How can a nanobody cover exposed hydrophobic side chains while accommodating the charged groups around them? That is the problem posed by a patch of strands and loops on the target, a C-type lysozyme inhibitor domain-containing protein from Mesorhizobium.

Target sequence: MAESTSEAQPRMASYNCAGGALVTVENFGSSVHVVGPEGESLDLPASPATQRNRYGEGSDAIVIEGREALLMQRGHEPLTCMR

Starting nanobody: ELQLVESGGGLVQAGGSLTVSCAASGFTVDAGFMGWSRQAPGKERELVAAISQRGVIIYADTVKGRFTISRDNAKNTLYLQMNSLKPEDTAMYYCAKWFTIGGRPITYWGQGTQVTVSG

The predicted pose of the binder on its target:
């Protein structure tokens, strides 16, 4: 099945991030499971719950728009990522 | 050619307010992710605020409720309004554009504008 528009998100995607890092995102719609560049896992709910492009709040969050993402983690520099 | 030029930094008393600006050229301010990061001496750069193409906004916990990111498409300018400033907000503030060249994600930074909060 072909990938649709830039608004649709794949269930599972690998992102290439700044500095050569890899980040994996499993998208459940209402939440995402993110595996960061050191293998660390995050489970982030949609925030607000009705939106499908912003997950988590505060120190751990990811914004996903089209094929781009911005990953924020406490103690790490923000990562700009692309799939 | 892409350019980011920050302005508006300065010395301000604790509890005060300051707005910094980032004039963009070579792209529109609503094209992809943009934002503000800061770096205090001896510390790593940290995200302050980001705004997406669609206007989705994220703030660092340390500034939430005090800082406001905005953009003016007519002036092609990104703003950071900083209220209730604290000495720990002292840093060089950088405008950032996040994008991809040749399949590689990169961050493009301006030269920065210094904000110093005394008291």

All structures here are modelled, and every effect on binding is predicted rather than measured. Each step alters the parent sequence, meaning the best binder so far, and is compared with it.

## Step 1: CDR1 and CDR2

The starting nanobody has no reliable placement on the target, so its contacts are unknown. What does G32→D/F33→V/A50→F/S52→D do?

Result: Predicted affinity falls. The placement stays uncertain, leaving no contacts to explain why.

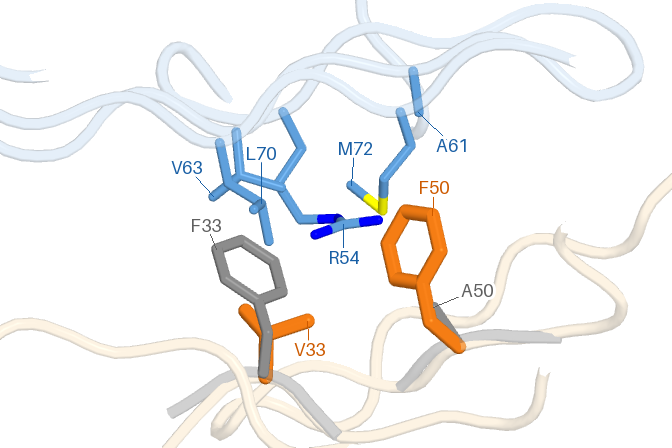
F33→V/A50→F near target V63, L70 and M72, with the old binder overlaid on the new pose (old side chains gray, new ones orange, target residues blue). Only one of the repeated predictions is pictured each time, with dashes for its possible hydrogen bonds; some don't hold up in repeat predictions, and the text doesn't count them.

## Step 2: Paired leucines

Again from the start, how does G32→L/F33→L/S52→R/R54→D fare, with leucines in CDR1 and rearranged charges in CDR2?

Result: It comes out behind in the prediction, still without a dependable binding mode.

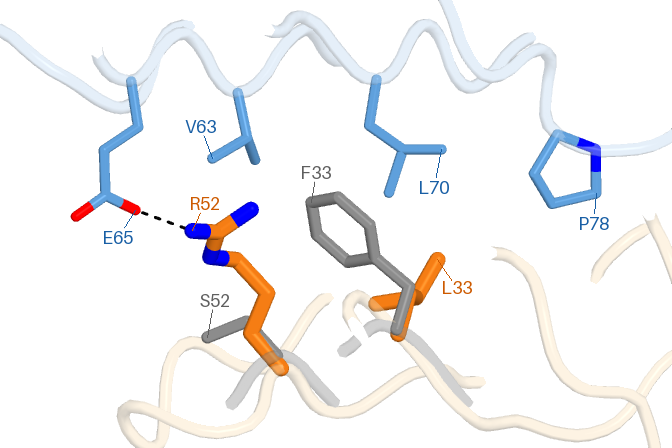
F33→L/S52→R near target V63, E65 and L70, with the old binder overlaid on the new pose.

## Step 3: Paired lysines

What follows from Q53→K/R54→K/V56→D/W98→S, which adds charged groups to CDR2 and removes a CDR3 aromatic?

Result: The variant is inferior by the score, and its interface remains undefined.

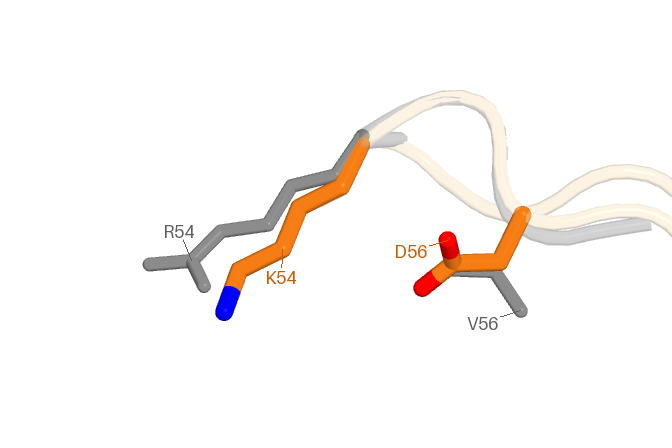
R54→K/V56→D, with the old binder overlaid on the new pose and no target residue near enough to draw.

## Step 4: Moving a tryptophan

D30→S/W98→G/F99→W/G102→N shifts the CDR3 tryptophan along by one position and removes a CDR1 charge. How does binding respond?

Result: The modelled interaction gets weaker, with no trustworthy geometry to interpret.

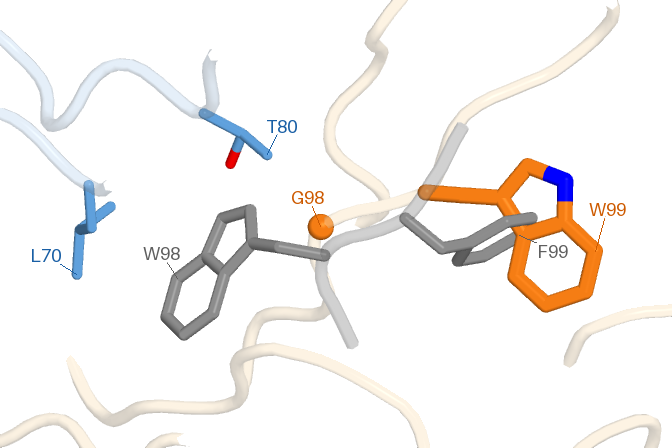
W98→G/F99→W beside target L70 and T80.

## Step 5: All three loops

What happens when G32→R/Q53→S/T100→S/I106→L alters every CDR at once?

Result: The set is predicted to diminish binding, and the nanobody's position is still unresolved.

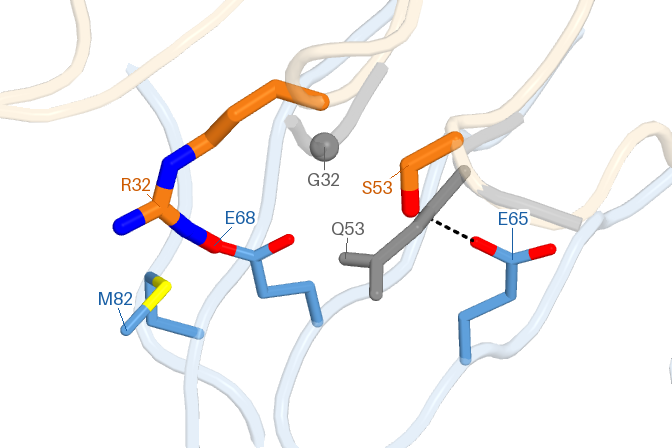
G32→R/Q53→S with target E65, E68 and M82.

## Step 6: Glycines in CDR2

Glycine gives a backbone more freedom. What is the effect of F33→L/S52→G/R54→G?

Result: Predicted affinity falls, and no clear pose emerges. The starting nanobody remains the parent sequence.

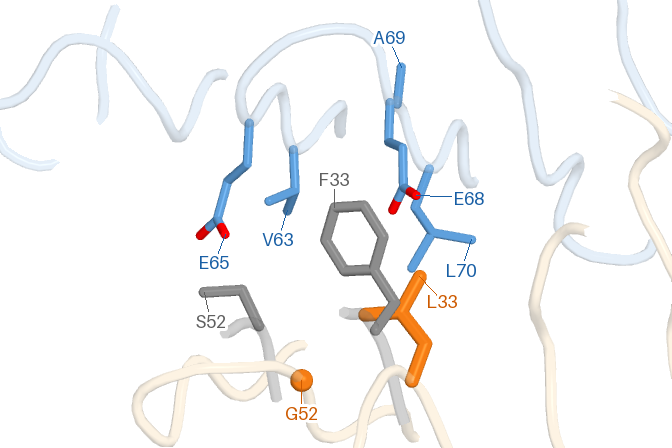
F33→L/S52→G near target V63, E65 and L70.

## Step 7: Moving an arginine

Q53→R/R54→E/G103→N moves the CDR2 arginine back one position, puts glutamate in its place and replaces a CDR3 glycine. How does it compare?

Result: It comes out ahead in the prediction and becomes the parent sequence. A credible pose appears, with binder R53 and E54 making backbone hydrogen bonds to target E65. E54 also rests against E65 despite their like charges, while binder N103 grazes target N16. CDR2 may now present its backbone better to the carboxylate, though no single change can be credited.

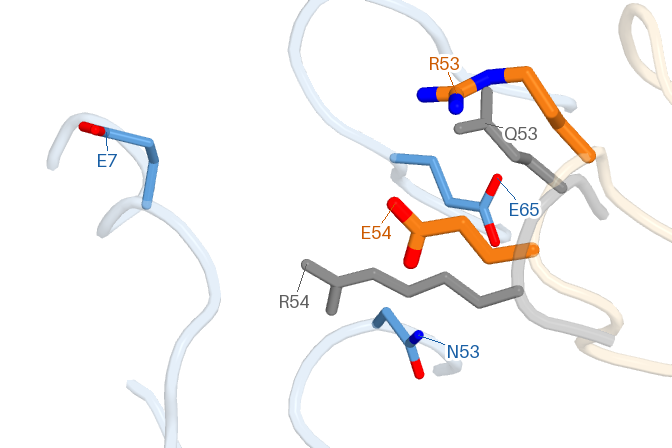
Q53→R/R54→E with target E7, N53 and E65.

## Step 8: Rings and hydroxyls

Binder F33 lies against target V63, A69 and L70. Binder S52 and the R53 backbone hydrogen-bond to target E65, and binder Y59 brushes target G58. What does F33→H/S52→T/R53→S/Y59→R do?

Result: The modelled interaction gets much weaker, and the pose becomes unreliable. Polar histidine may suit the hydrophobic patch poorly, or branched threonine may crowd target E65.

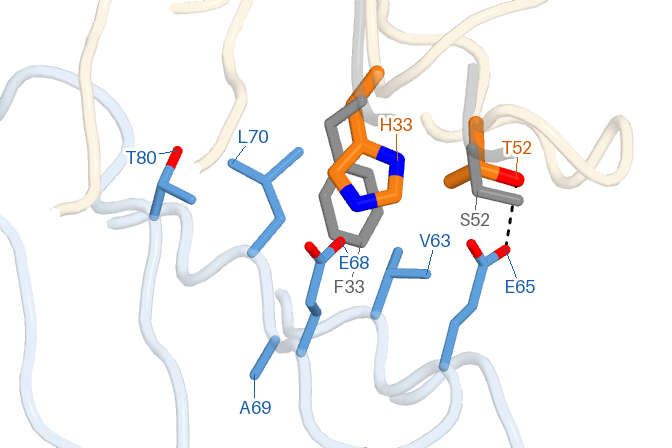
F33→H/S52→T among target V63, E65, A69 and L70.

## Step 9: Side-chain size

Binder R53 holds target E65 through its backbone, V56 contacts target N53, R54 and V63, and binder W98 covers target L70 and P78. How does R53→S/V56→I/W98→F fare?

Result: Predicted affinity is essentially unchanged, so the parent sequence stays. S53 keeps the backbone bond, I56 keeps valine's partners, and F98 meets target T80 instead. That backbone bond apparently does not require arginine.

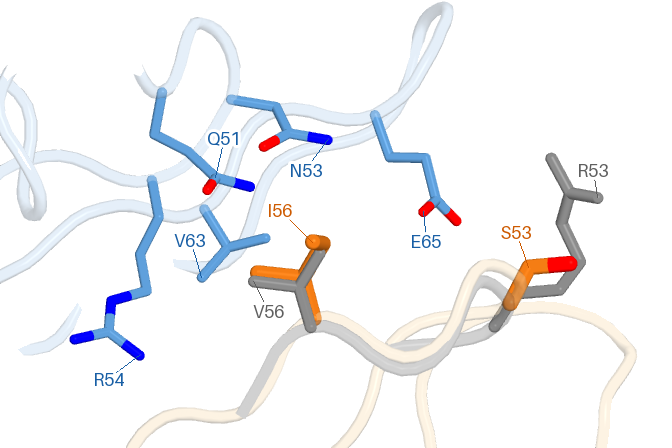
R53→S/V56→I near target N53, R54, V63 and E65.

## Step 10: CDR2 and CDR3

Binder R53 and E54 engage target E65, W98 covers target L70 and P78, and binder T100 touches target M82. What follows from R53→L/E54→R/W98→F/T100→S?

Result: Predicted affinity falls sharply, and the defined pose is lost. Because W98→F was tolerated in step 9, suspicion rests on the CDR2 pair or the loss of threonine's methyl group.

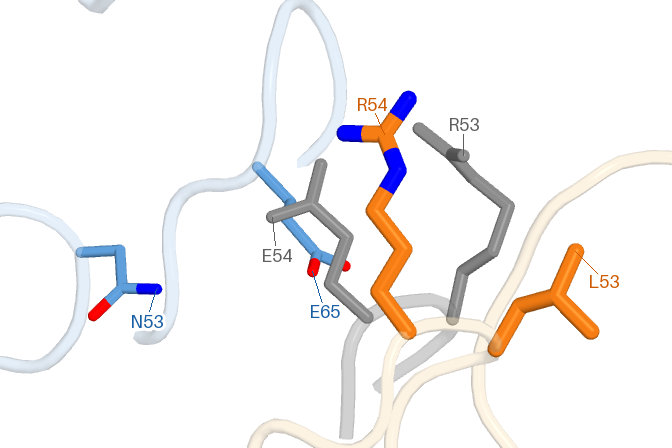
R53→L/E54→R beside target N53 and E65.

## Step 11: Small residues

Binder T28 and G32 have no consistent target partner, and N103 only skims target N16. What does T28→S/G32→S/N103→G do?

Result: It is predicted to boost binding and is carried forward. Neither serine makes a lasting contact, and G103 grazes target M82. Elsewhere, binder R53 gains a hydrogen bond to the target E65 backbone, and binder D61 no longer sits near the like charge of target E57. The benefit may therefore be indirect.

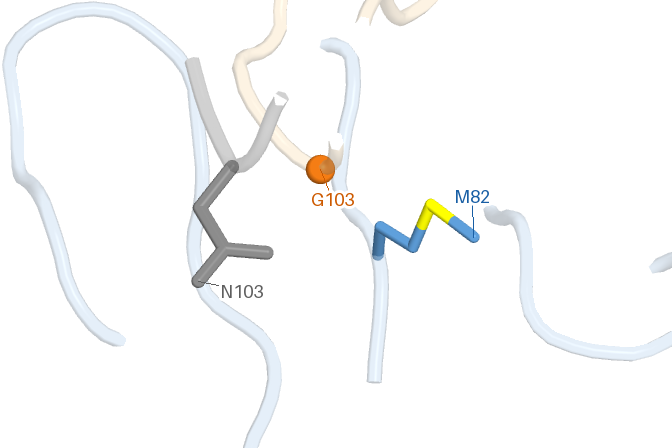
N103→G next to target M82.

## Step 12: Neutral polar groups

Binder R53 now forms salt bridges with target E65 and E68, besides its hydrogen bonds. V56 contacts target N53, R54 and V63, while binder F99 brushes target T80. How does R53→Q/V56→T/F99→Y compare?

Result: It is inferior by the score and is dropped. Q53 retains only its own backbone bond to target E65. T56 hydrogen-bonds to target N53, Y99 has no regular partner, and binder Y59 loses a backbone bond to target G58. Losing the salt bridges may contribute, although serine at 53 was tolerated in an earlier parent sequence.

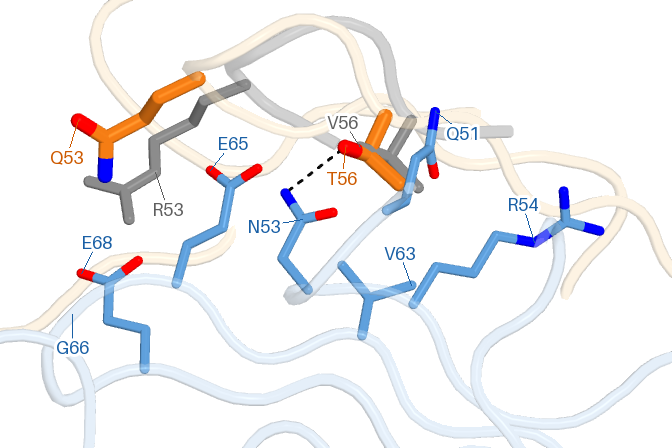
R53→Q/V56→T with target N53, V63, E65 and E68.

## Step 13: Three ring residues

Binder F33 sits on target V63, E68, A69 and L70. In CDR3, F99 skims target T80, and P105 rests on target C17, A18 and T80. What happens with F33→Y/F99→N/P105→V?

Result: The variant comes out far behind in the prediction, without a dependable pose. Burying a hydroxyl at 33 or giving up proline's rigidity could each be responsible.

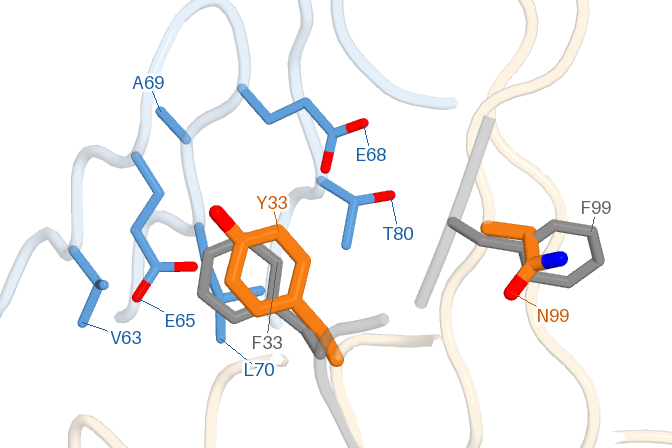
F33→Y/F99→N near target V63, E68, L70 and T80.

## Step 14: Position 56 and CDR3

Binder V56 contacts target N53, R54 and V63, and binder W98 covers target L70, P78 and T80. Binder I101 and T107 make no persistent contact. What does V56→I/W98→F/I101→K/T107→I do?

Result: Predicted affinity rises greatly, and all four changes are kept. I107 now presses against target T80, F98 retains tryptophan's partners, I56 keeps target R54 and V63, and K101 stays free. Binder F33, R45 and L47 gain contacts with target E65, E77 and L70, respectively, while contacts with target A69, A61 and G58 are lost.

V56→I and W98→F brought no net gain alongside R53→S in step 9. The added nonpolar packing of I107 is thus a plausible contributor, but it is not isolated.

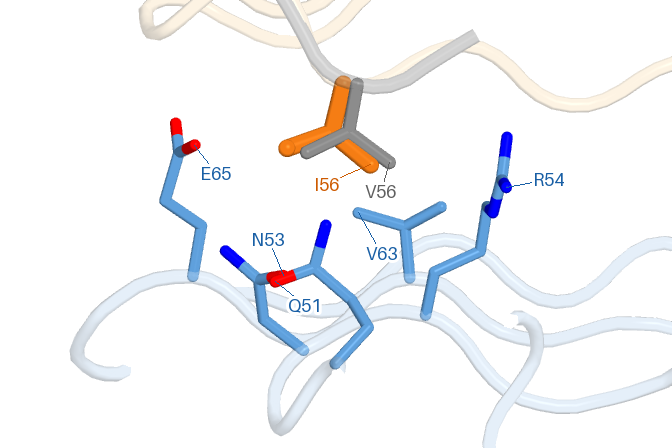
V56→I near target N53, R54 and V63.

## Step 15: Within CDR3

Binder F99 only grazes target T80, and R104 has no stable target partner. How does F99→Y/R104→I fare?

Result: The modelled interaction gets stronger, and both changes join the parent sequence. Y99 still just brushes T80, and I104 remains unengaged, so the contacts do not explain the gain.

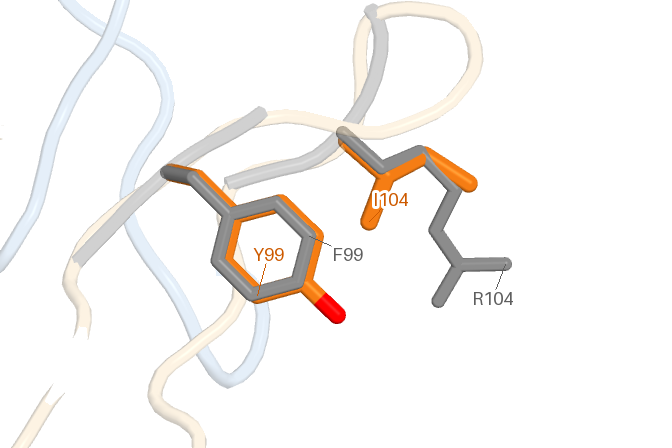
F99→Y/R104→I, with no target residue near enough to draw.

## Step 16: Charges and methyl groups

Binder S28 has no regular target partner, R53 pairs with target E65 and E68, the binder's E54 backbone bonds to target E65, and binder T100 touches target M82. What follows from S28→T/R53→L/E54→R/T100→S?

Result: The set is predicted to diminish binding severely and is discarded. The placement becomes uncertain, as in step 10, which shares R53→L/E54→R/T100→S. A disrupted hold on target E65 is a likely cause, though T100→S cannot be excluded.

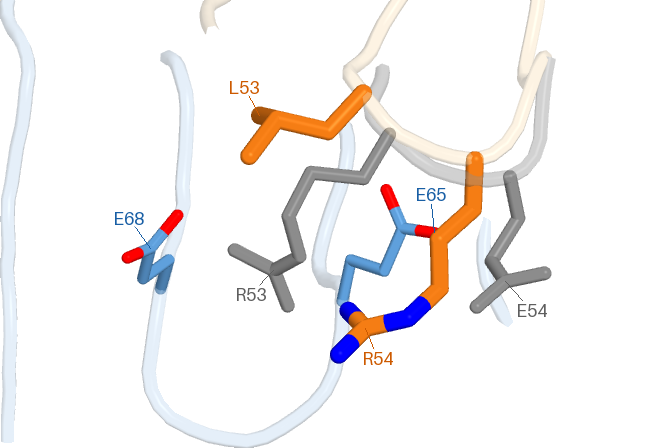
R53→L/E54→R beside target E65 and E68.

## What the target wants

The best design comes from step 15. It is far superior to the start by the score and has a confidently modelled interface.

Final sequence: ELQLVESGGGLVQAGGSLTVSCAASGFSVDASFMGWSRQAPGKERELVAAISREGIIIYADTVKGRFTISRDNAKNTLYLQMNSLKPEDTAMYYCAKFYTKGGIPIIYWGQGTQVTVSG

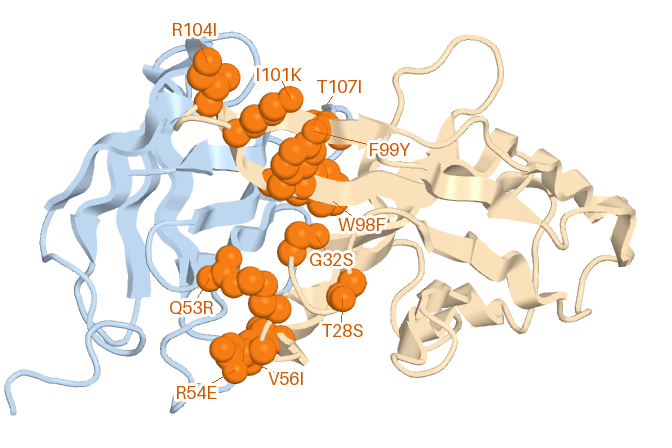
The final complex, with the target pale blue, the binder pale orange and side chains that differ from the start as orange spheres.

The predictions favor nonpolar cover for the target's strands: binder F33 over target V63 and L70, binder I56 and I58 against target R54 and V63, and binder F98, P105 and I107 around target T80. Binder T100 meets target M82, and framework L47 and W109 extend the cover to target P78.

They also favor a polar CDR2 anchor on target E65, built from the binder's S52 hydroxyl and the backbone of R53 and E54. Binder R53 adds salt bridges to target E65 and E68, while framework D61 pairs with target R74.

They disfavor sets that replace binder F33, combine R53→L/E54→R/T100→S, or pair a neutral residue at 53 with a polar one at 56. Since changes always come in groups, these cautions apply more firmly to the combinations than to any single residue.